Our starting design was a 67-residue minibinder that laid two helices, joined by a loop, against the bacterial large ribosomal subunit protein bL25.

The target sequence: MIQVDMSADKRTVFGKGAMRQMRMQKHTPGVVYSGGQEPVALQFATSRLFKDLHHIHGRNAVINLAVNGDSKGVRHARVQEIQKDPVTGALLHIDFLEIDLEKAAQFAVPLKFIGTPKGVDLGGELQIHVSEVLLFGKPLDIPDEIEADITALEQGGKGLTPADITVPANVEMRSKTDTVCVQVV

The starting binder: SERERMRRRFQREYRELMELYQKVMARLSYIRRLPEKGMYAREIRDLETMARFLEHMLYEYEEAEAQ

This is the structural model for those sequences.
């Protein structure tokens, strides 16, 4: 899984005056929730926050969050919610959820199909029904993609299923085993 | 001074955002010319949304510098 570094300042000022000050400073307010601990209020430089979020766009990412004014070291987090102004698109608020890198969770992982199926060489049509699988594991053990060799697929065969896919160590397949990902008809 | 540090920060941020905006507009210009427009519809929408937000941010920096 991709890791992205972000930095924030701990925020201790709240209310309408604080919001005006943040706008003048080009900062975005946020929070990180740690489960069982009091949430930490944050502020981010908006330009950097936007660039970091753009880099992540469309992917699961582990955020290595460094907070100035906080005694805890780097927090590992996921983006929980982003609030935007519906007219201007301006970032209004961002929520993070602190995660434990030693705790397994479920993630969607894309499949990369390699090879030309025998069935296609003989005139069949390749049909892709599912291009990702659900894997369970620790965040850093989850691969960015899984390569699946489809060379042996024949026209009219059962196709490729999650049961046919080899997963890395310390990761479990959680997709239904009877799901047809790819077939040649 | 604090004011001078903030001005240098804003100038750096403005340059970085302008560079990103130019990349977004270049990518958007390129994919709009491709024949399979439907294939890129989501990316075009995302890039247009980014461009609008970047234009808003750049305007705010320009306004602050004018003061």
């Amino acid at each position: 899984m991709i890791q992205v570094d972000m930095s924030a300042d701990k925020r201790t000022v709240f209310g309408k005056g604080a919001m005006r000050q943040m706008r003048m400073q080009k900062h975005t307010p946020g929070v990180v929730y740690s489960g069982g601990q009091e949430p930490v209020a944050l502020q981010f430089a908006t330009s950097r926050l936007f660039k970091d979020l753009h880099h992540i766009h469309g992917r699961n990412a582990v955020i290595n969050l460094a907070v100035n004014g906080d005694s805890k070291g780097v927090r590992h987090a996921r983006v929980q919610e982003i609030q935007k102004d519906p007219v201007t698109g301006a970032l209004l608020h961002i929520d993070f959820l602190e995660i434990d890198l030693e705790k397994a969770a479920q993630f969607a992982v894309p499949l990369k199909f390699i090879g030309t199926p025998k069935g296609v060489d003989l005139g069949g049509e390749l049909q892709i029904h599912v291009s990702e699988v659900l894997l369970f594991g620790k965040p850093l053990d989850i691969p960015d993609e899984i390569e699946a060799d489809i060379t042996a697929l024949e026209q009219g065969g059962k196709g490729l299923t999650p049961a046919d896919i080899t997963v890395p160590a310390n990761v479990e397949m959680r997709s239904k085993t009877d799901t047809v990902c790819v077939q040649v008809v | 001074s604090e004011r001078e540090r903030m001005r240098r920060r804003f100038q750096r941020e403005y340059r970085e955002l302008m560079e990103l905006y130019q990349k977004v507009m270049a990518r958007l210009s390129y994919i709009r010319r491709l024949p399979e427009k439907g294939m890129y519809a989501r990316e075009i929408r995302d890039l247009e949304t980014m461009a609008r937000f970047l234009e808003h941010m750049l305007y705010e920096y320009e306004e602050a510098e004018a003061q």

Every structure and every effect on binding described here came from computation, and none was measured.

Along the binder's first helix, Arg9 hydrogen-bonded to the backbone of target Gln25, and Phe10 rested on target Lys26. Binder Glu13 and Leu17 met target Ser47, Glu16 formed a salt bridge with target Lys51, and Leu20 lay against target Phe50 and His54. From the second helix, Met50, Phe53 and Leu54 gathered around that same target phenylalanine, while Glu60 and Tyr61 reached target Lys26. Each mutant was built on the current lead and compared with it, beginning with this design.

## Mutant 1: R9D

R9D was predicted to be damaging. Binder Arg9 had hydrogen-bonded to the backbone of target Gln25, and with aspartate the binder could not be placed reliably. A short, acidic side chain probably could not stand in for a long hydrogen-bond donor.

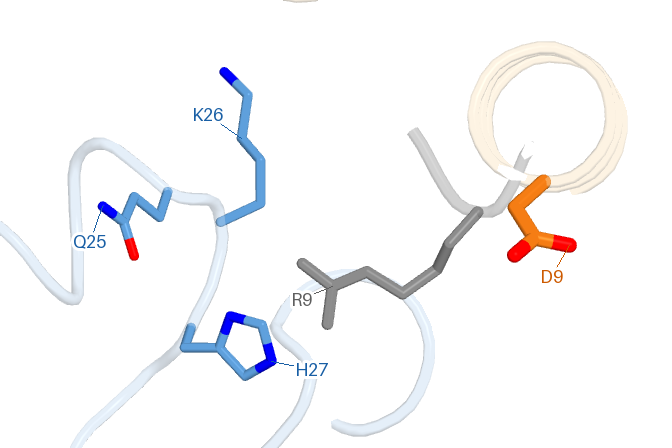
R9D beside target Gln25, Lys26 and His27, with the old side chain in gray, the new one in orange and target residues in blue. Only one of the repeated predictions is pictured each time, with dashes for its possible hydrogen bonds; the text counts only contacts that most of the models share.

## Mutant 2: L17V

With L17V, the modelled interaction got weaker. Binder Leu17 had leaned on target Ser47, and the mutant gave no dependable structure to compare. Valine is shorter and less comfortable in a helix, and either property may have mattered.

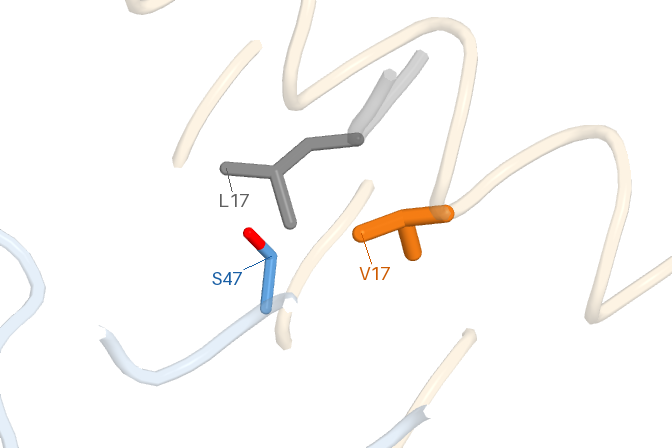
L17V next to target Ser47.

## Mutant 3: Y61T

Y61T was expected to reduce affinity. Binder Tyr61 had lain against target Lys26, where a flat ring suits the lysine's long carbon chain. Threonine offers much less surface, a plausible cause, although the mutant's position was uncertain.

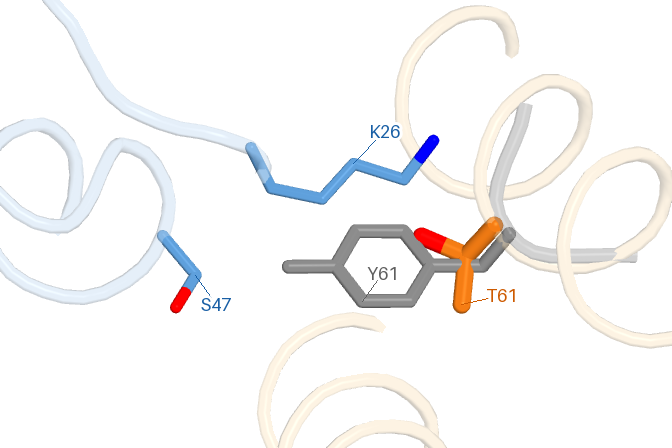
Y61T overlaid on the earlier design's pose, with target Lys26 and Ser47.

## Mutant 4: E13K

The charge reversal E13K weakened the modelled interaction. Binder Glu13 had touched target Ser47, and no trustworthy arrangement emerged with lysine. Added positive charge may have been unwelcome on a target face that already carried Lys26 and Lys51.

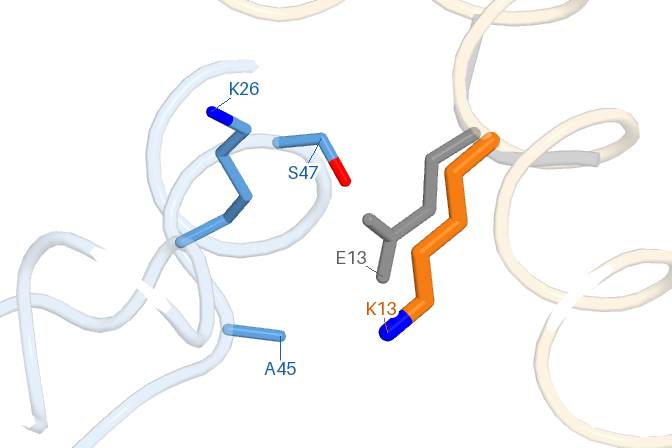
E13K superimposed on the earlier design's pose, near target Lys26, Ala45 and Ser47.

## Mutant 5: R9L

R9L, too, was predicted to be damaging. Leucine suits a helix, but its side chain cannot make the hydrogen bond that binder Arg9 had offered to target Gln25. The complex was too uncertain to show what the leucine did instead.

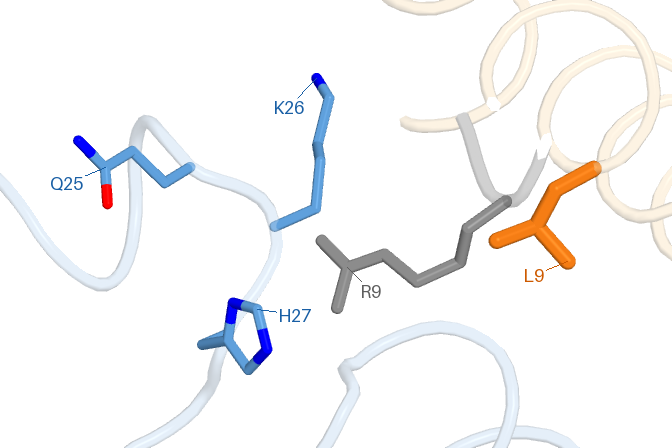
R9L alongside target Gln25, Lys26 and His27.

## Mutant 6: M50F

For M50F, the expectation was reduced affinity. Binder Met50 had nestled against target Phe50 and His54. A rigid ring might fit there less easily than a flexible chain, but without a reliable placement that remained an inference.

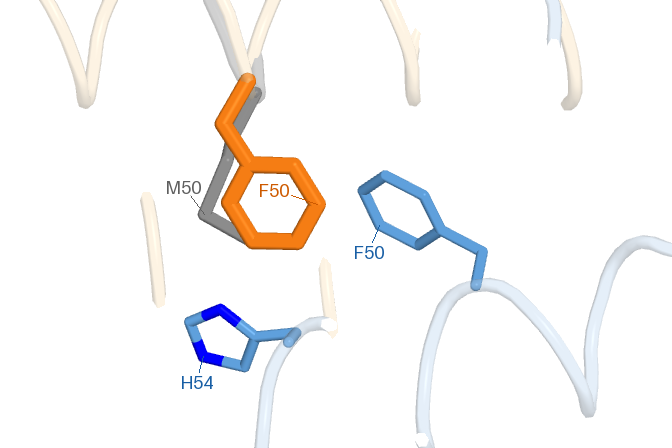
The binder's M50F swap laid over the earlier design's pose, with target Phe50 and His54.

## Mutant 7: R9N

The modelled interaction was weaker with R9N, and the binding geometry was again unresolved. Acidic, hydrophobic and neutral polar replacements had now all fallen short of binder Arg9. That suggested the bond to the backbone of target Gln25 needed both a donor and arginine's reach.

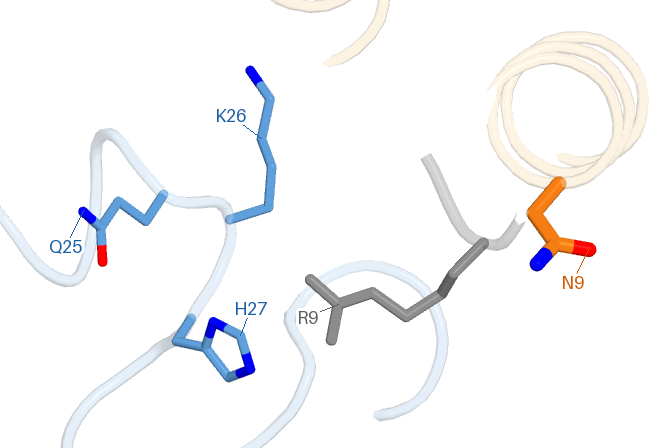
R9N near target Gln25, Lys26 and His27.

## Mutant 8: E13H+M50Y

E13H+M50Y was expected to reduce affinity. Binder Glu13 had met target Ser47, and binder Met50 had met target Phe50 and His54. The replacements could not be located with confidence. The result echoed the earlier aromatic swap at binder position 50, but either change could have been responsible.

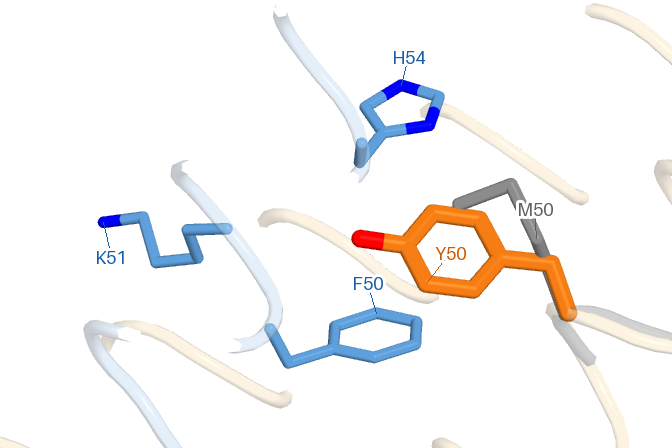
M50Y from the double mutant, overlaid on the earlier design's pose with target Phe50, Lys51 and His54.

## Mutant 9: E13Q+E60Y

Together, E13Q+E60Y were predicted to be damaging, so the starting design remained the current lead. Binder Glu13 had contacted target Ser47, and binder Glu60 had bonded to target Lys26 through its own backbone. Tyrosine could in principle keep a backbone bond, and with no credible model of the complex, the cause stayed open.

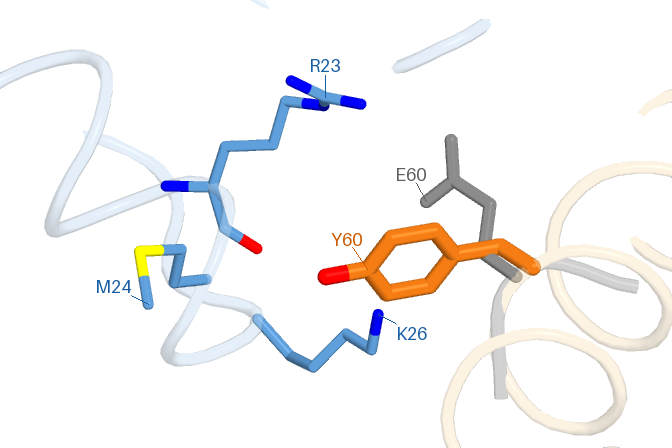
E60Y from the double mutant, set on the earlier design's pose beside target Arg23, Met24 and Lys26.

## Mutant 10: E60D

E60D was predicted to be tolerated, with essentially no change. Binder Asp60 only grazed target Lys26, giving up the backbone hydrogen bond, and binder Met57 left target Ser47. Meanwhile, binder His56 gained a hydrogen bond to the backbone of target Thr88. These changes may have cancelled out, and the swap was not kept.

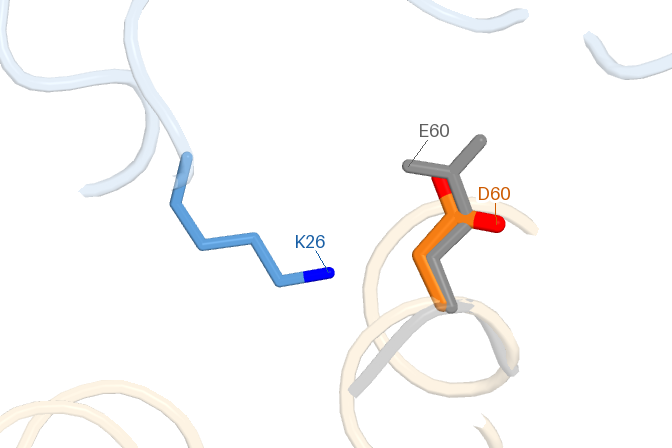
E60D and target Lys26, with the old binder superimposed on the new pose.

## Mutant 11: F53M

F53M was expected to enhance affinity greatly, and this mutant became the current lead. Binder Phe53 had covered target Phe50, Gly89, Ala90 and Leu91. Methionine kept Phe50 and Leu91 but traded the other two for the target's strand residues Ile82 and Lys84.

Further along, binder Arg42 gained hydrogen bonds to target Asn60 and the backbones of target Gly58 and Ala108, while binder Met57 lost target Ser47. A flexible side chain may have fitted this hydrophobic patch better than the ring, letting the helix settle differently.

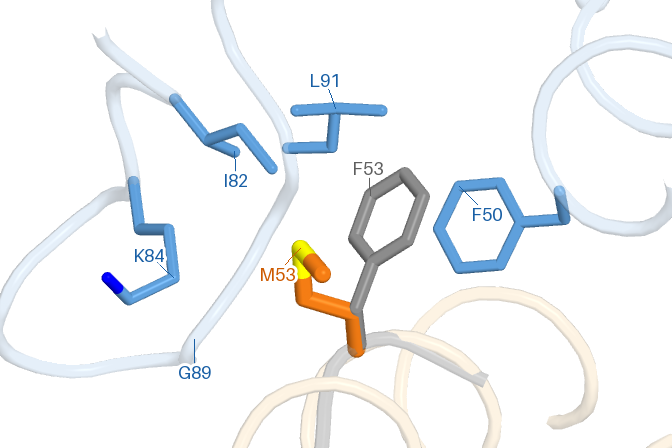
F53M among target Phe50, Ile82, Lys84, Gly89 and Leu91, with the old binder laid over the new pose.

## Mutant 12: L20D

With L20D, the modelled interaction got much weaker. In the current lead, binder Leu20 sat against target Phe50, Lys51 and His54, whereas aspartate merely brushed Lys51. The binder shifted, its Met39 left target Phe113, and its Arg42 lost the bonds to target Gly58 and Asn60. New contacts, including a hydrogen bond from binder Asp46 to target His57, did not compensate. A charge was probably costly against this aromatic surface.

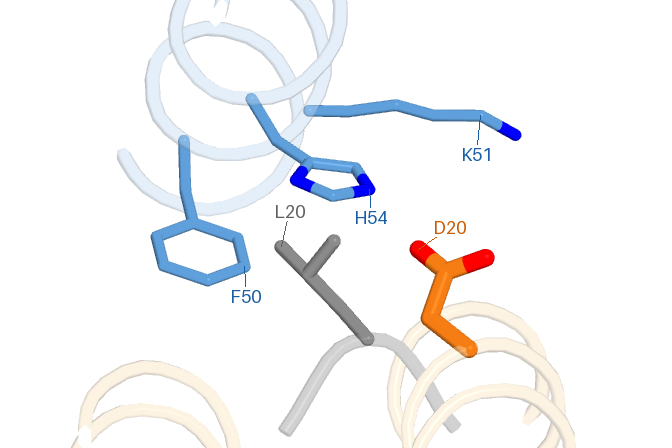
L20D facing target Phe50, Lys51 and His54.

## Mutant 13: K23E+M39I

Reduced affinity was expected for K23E+M39I. Binder Lys23 had just reached target His54, and glutamate found no lasting partner. Binder Met39 had rested on target Phe113, while isoleucine only skimmed Phe113 and Leu126. Binder Arg42 also lost its bonds to target Gly58, Asn60 and Ala108. Looser packing at position 39 seemed a reasonable explanation, but the swaps were not tested separately.

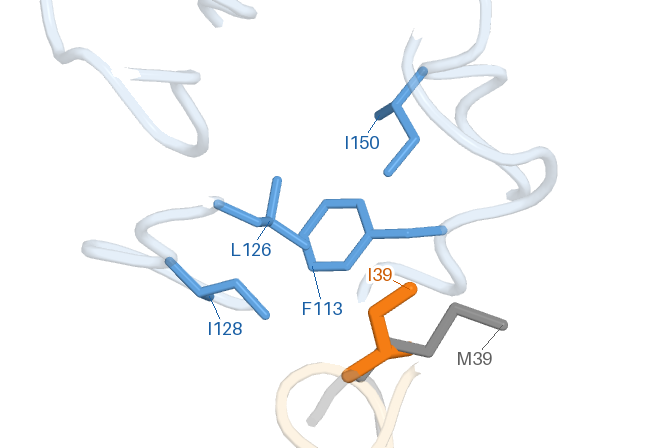
M39I with target Phe113, Leu126, Ile128 and Ile150, the old binder overlaid on the new pose.

## Mutant 14: E16F+R42N

E16F+R42N was predicted to be severely damaging. Binder Glu16 had formed a salt bridge with target Lys51, and binder Arg42 had formed one with target Glu132 in addition to its hydrogen bonds. The mutant had no convincing placement. Removing charged anchors from both helices probably hurt, though their shares could not be separated.

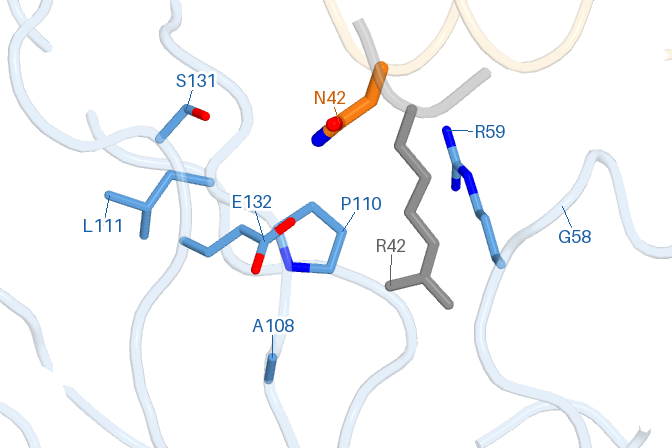
R42N amid target residues including Gly58, Ala108, Pro110, Ser131 and Glu132.

## Mutant 15: L54Y

L54Y made the modelled interaction far weaker. Like the leucine before it, binder Tyr54 contacted target Phe50, and it even added a hydrogen bond to target His54. Binder Met39 and Arg42 picked up target Ile114 and Pro110, respectively. However, binder Leu20 came off target Phe50, and Arg42 lost its bonds to target Asn60 and Ala108. The larger ring may have crowded its neighbours, although the contacts did not fully explain so large a drop.

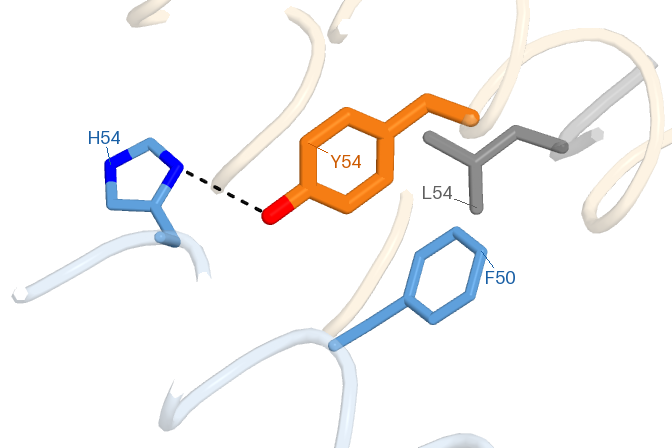
The binder's L54Y swap against target Phe50 and His54.

## Mutant 16: E36L+Y59R

E36L+Y59R was predicted to be advantageous, and both swaps joined F53M in the current lead. Neither original residue had held a steady contact. Now Leu36, in the binder's loop, settled on target Thr116 and Val120, while binder Arg59 lightly touched target Thr88.

Binder Met39 added target Ile114 and Ile150. Binder Arg42 gained target Pro110 but lost its bonds to target Asn60 and Ala108, and binder Asp46 left target Gly58. A broader hydrophobic contact near the loop could explain the gain, but neither swap was tried alone.

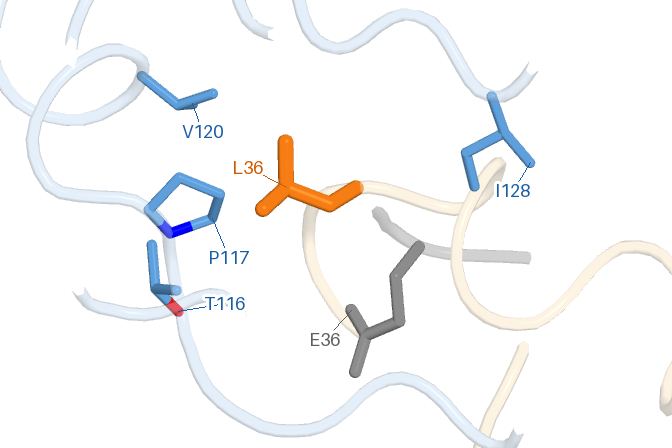
E36L beside target Thr116, Pro117, Val120 and Ile128.

## Mutant 17: F10Q

F10Q was expected to reduce affinity sharply. Binder Phe10 had lain across target Gln25 and Lys26, and glutamine made no persistent contact. Next door, binder Arg9 lost its hydrogen bond to the backbone of target Gln25. The ring apparently helped hold this end of the helix against the target's loop.

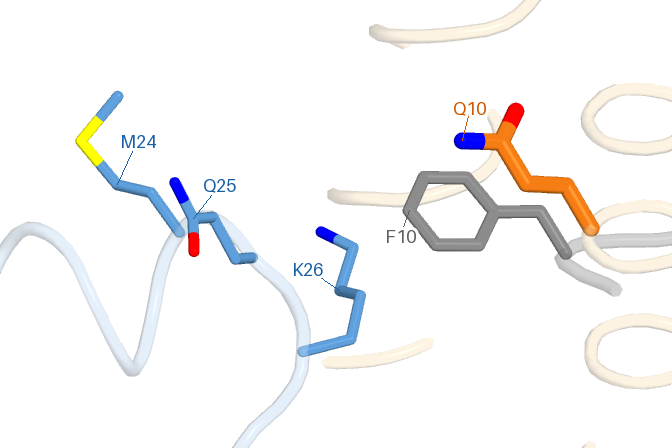
F10Q near target Met24, Gln25 and Lys26.

## Mutant 18: M57T

With M57T, the modelled interaction got stronger, and the swap was kept. Binder Met57 had touched target Thr46 and Phe50, and threonine retained only Phe50. Elsewhere, binder Met50 gained packing against target Phe50, and binder Glu16 closed on target Lys51 as binder Leu20 left it. The smaller side chain may have given the rest of the interface room to settle.

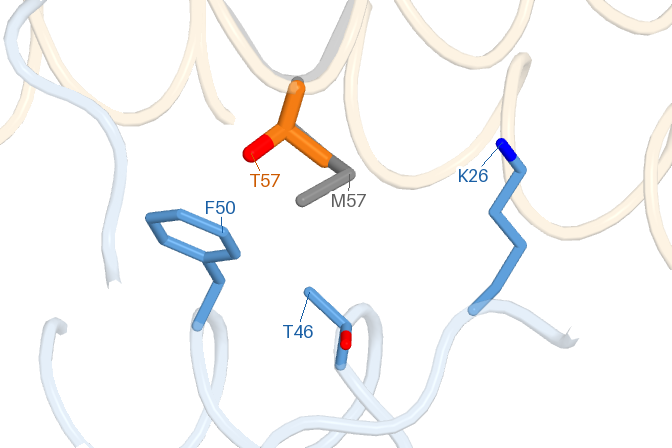
M57T with target Lys26, Thr46 and Phe50.

## The best design and what the target favors

The best design overall was E36L+F53M+M57T+Y59R. It was predicted to bind far better than the start, and its interface was modelled with confidence.

Its sequence: SERERMRRRFQREYRELMELYQKVMARLSYIRRLPLKGMYAREIRDLETMARMLEHTLREYEEAEAQ

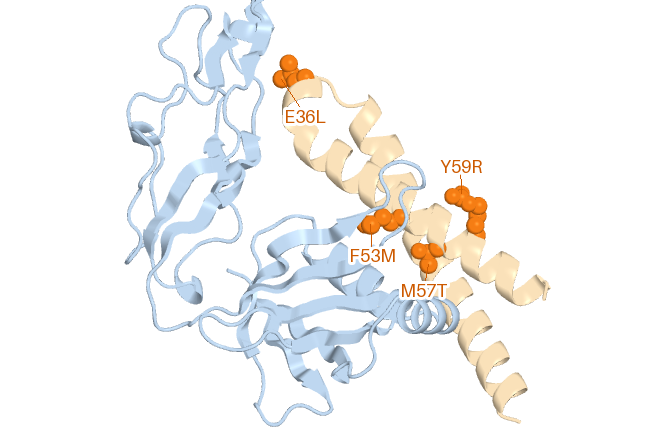
The whole final complex, with the target in pale blue, the binder in pale orange and the side chains changed by E36L+F53M+M57T+Y59R as orange spheres.

So what did this target want from a binder? Above all, the predictions favored moderately sized, largely nonpolar side chains around target Phe50 and His54: leucine at binder positions 17, 20 and 54, methionine at 50 and 53, and the smaller threonine at 57. Aromatic rings did worse at binder positions 50, 53 and 54, as did valine at 17 and aspartate at 20.

At target Gln25 and Lys26, by contrast, the predictions favored keeping the rings of binder Phe10 and Tyr61, along with the long donor Arg9. Binder Leu36 and Met39 covered another hydrophobic patch, around target Phe113, Val120 and Leu126. Binder Glu16 paired with target Lys51, and binder Arg42 ended up hydrogen-bonded to target Ser131. The evidence for positions 16, 36, 39 and 42 came only from paired swaps, so those preferences were less certain.

Overall, the predictions favored preserving those polar contacts, avoiding lysine in place of binder Glu13, and choosing fit over bulk at the centre, where even an added hydrogen bond did not make a larger side chain worthwhile.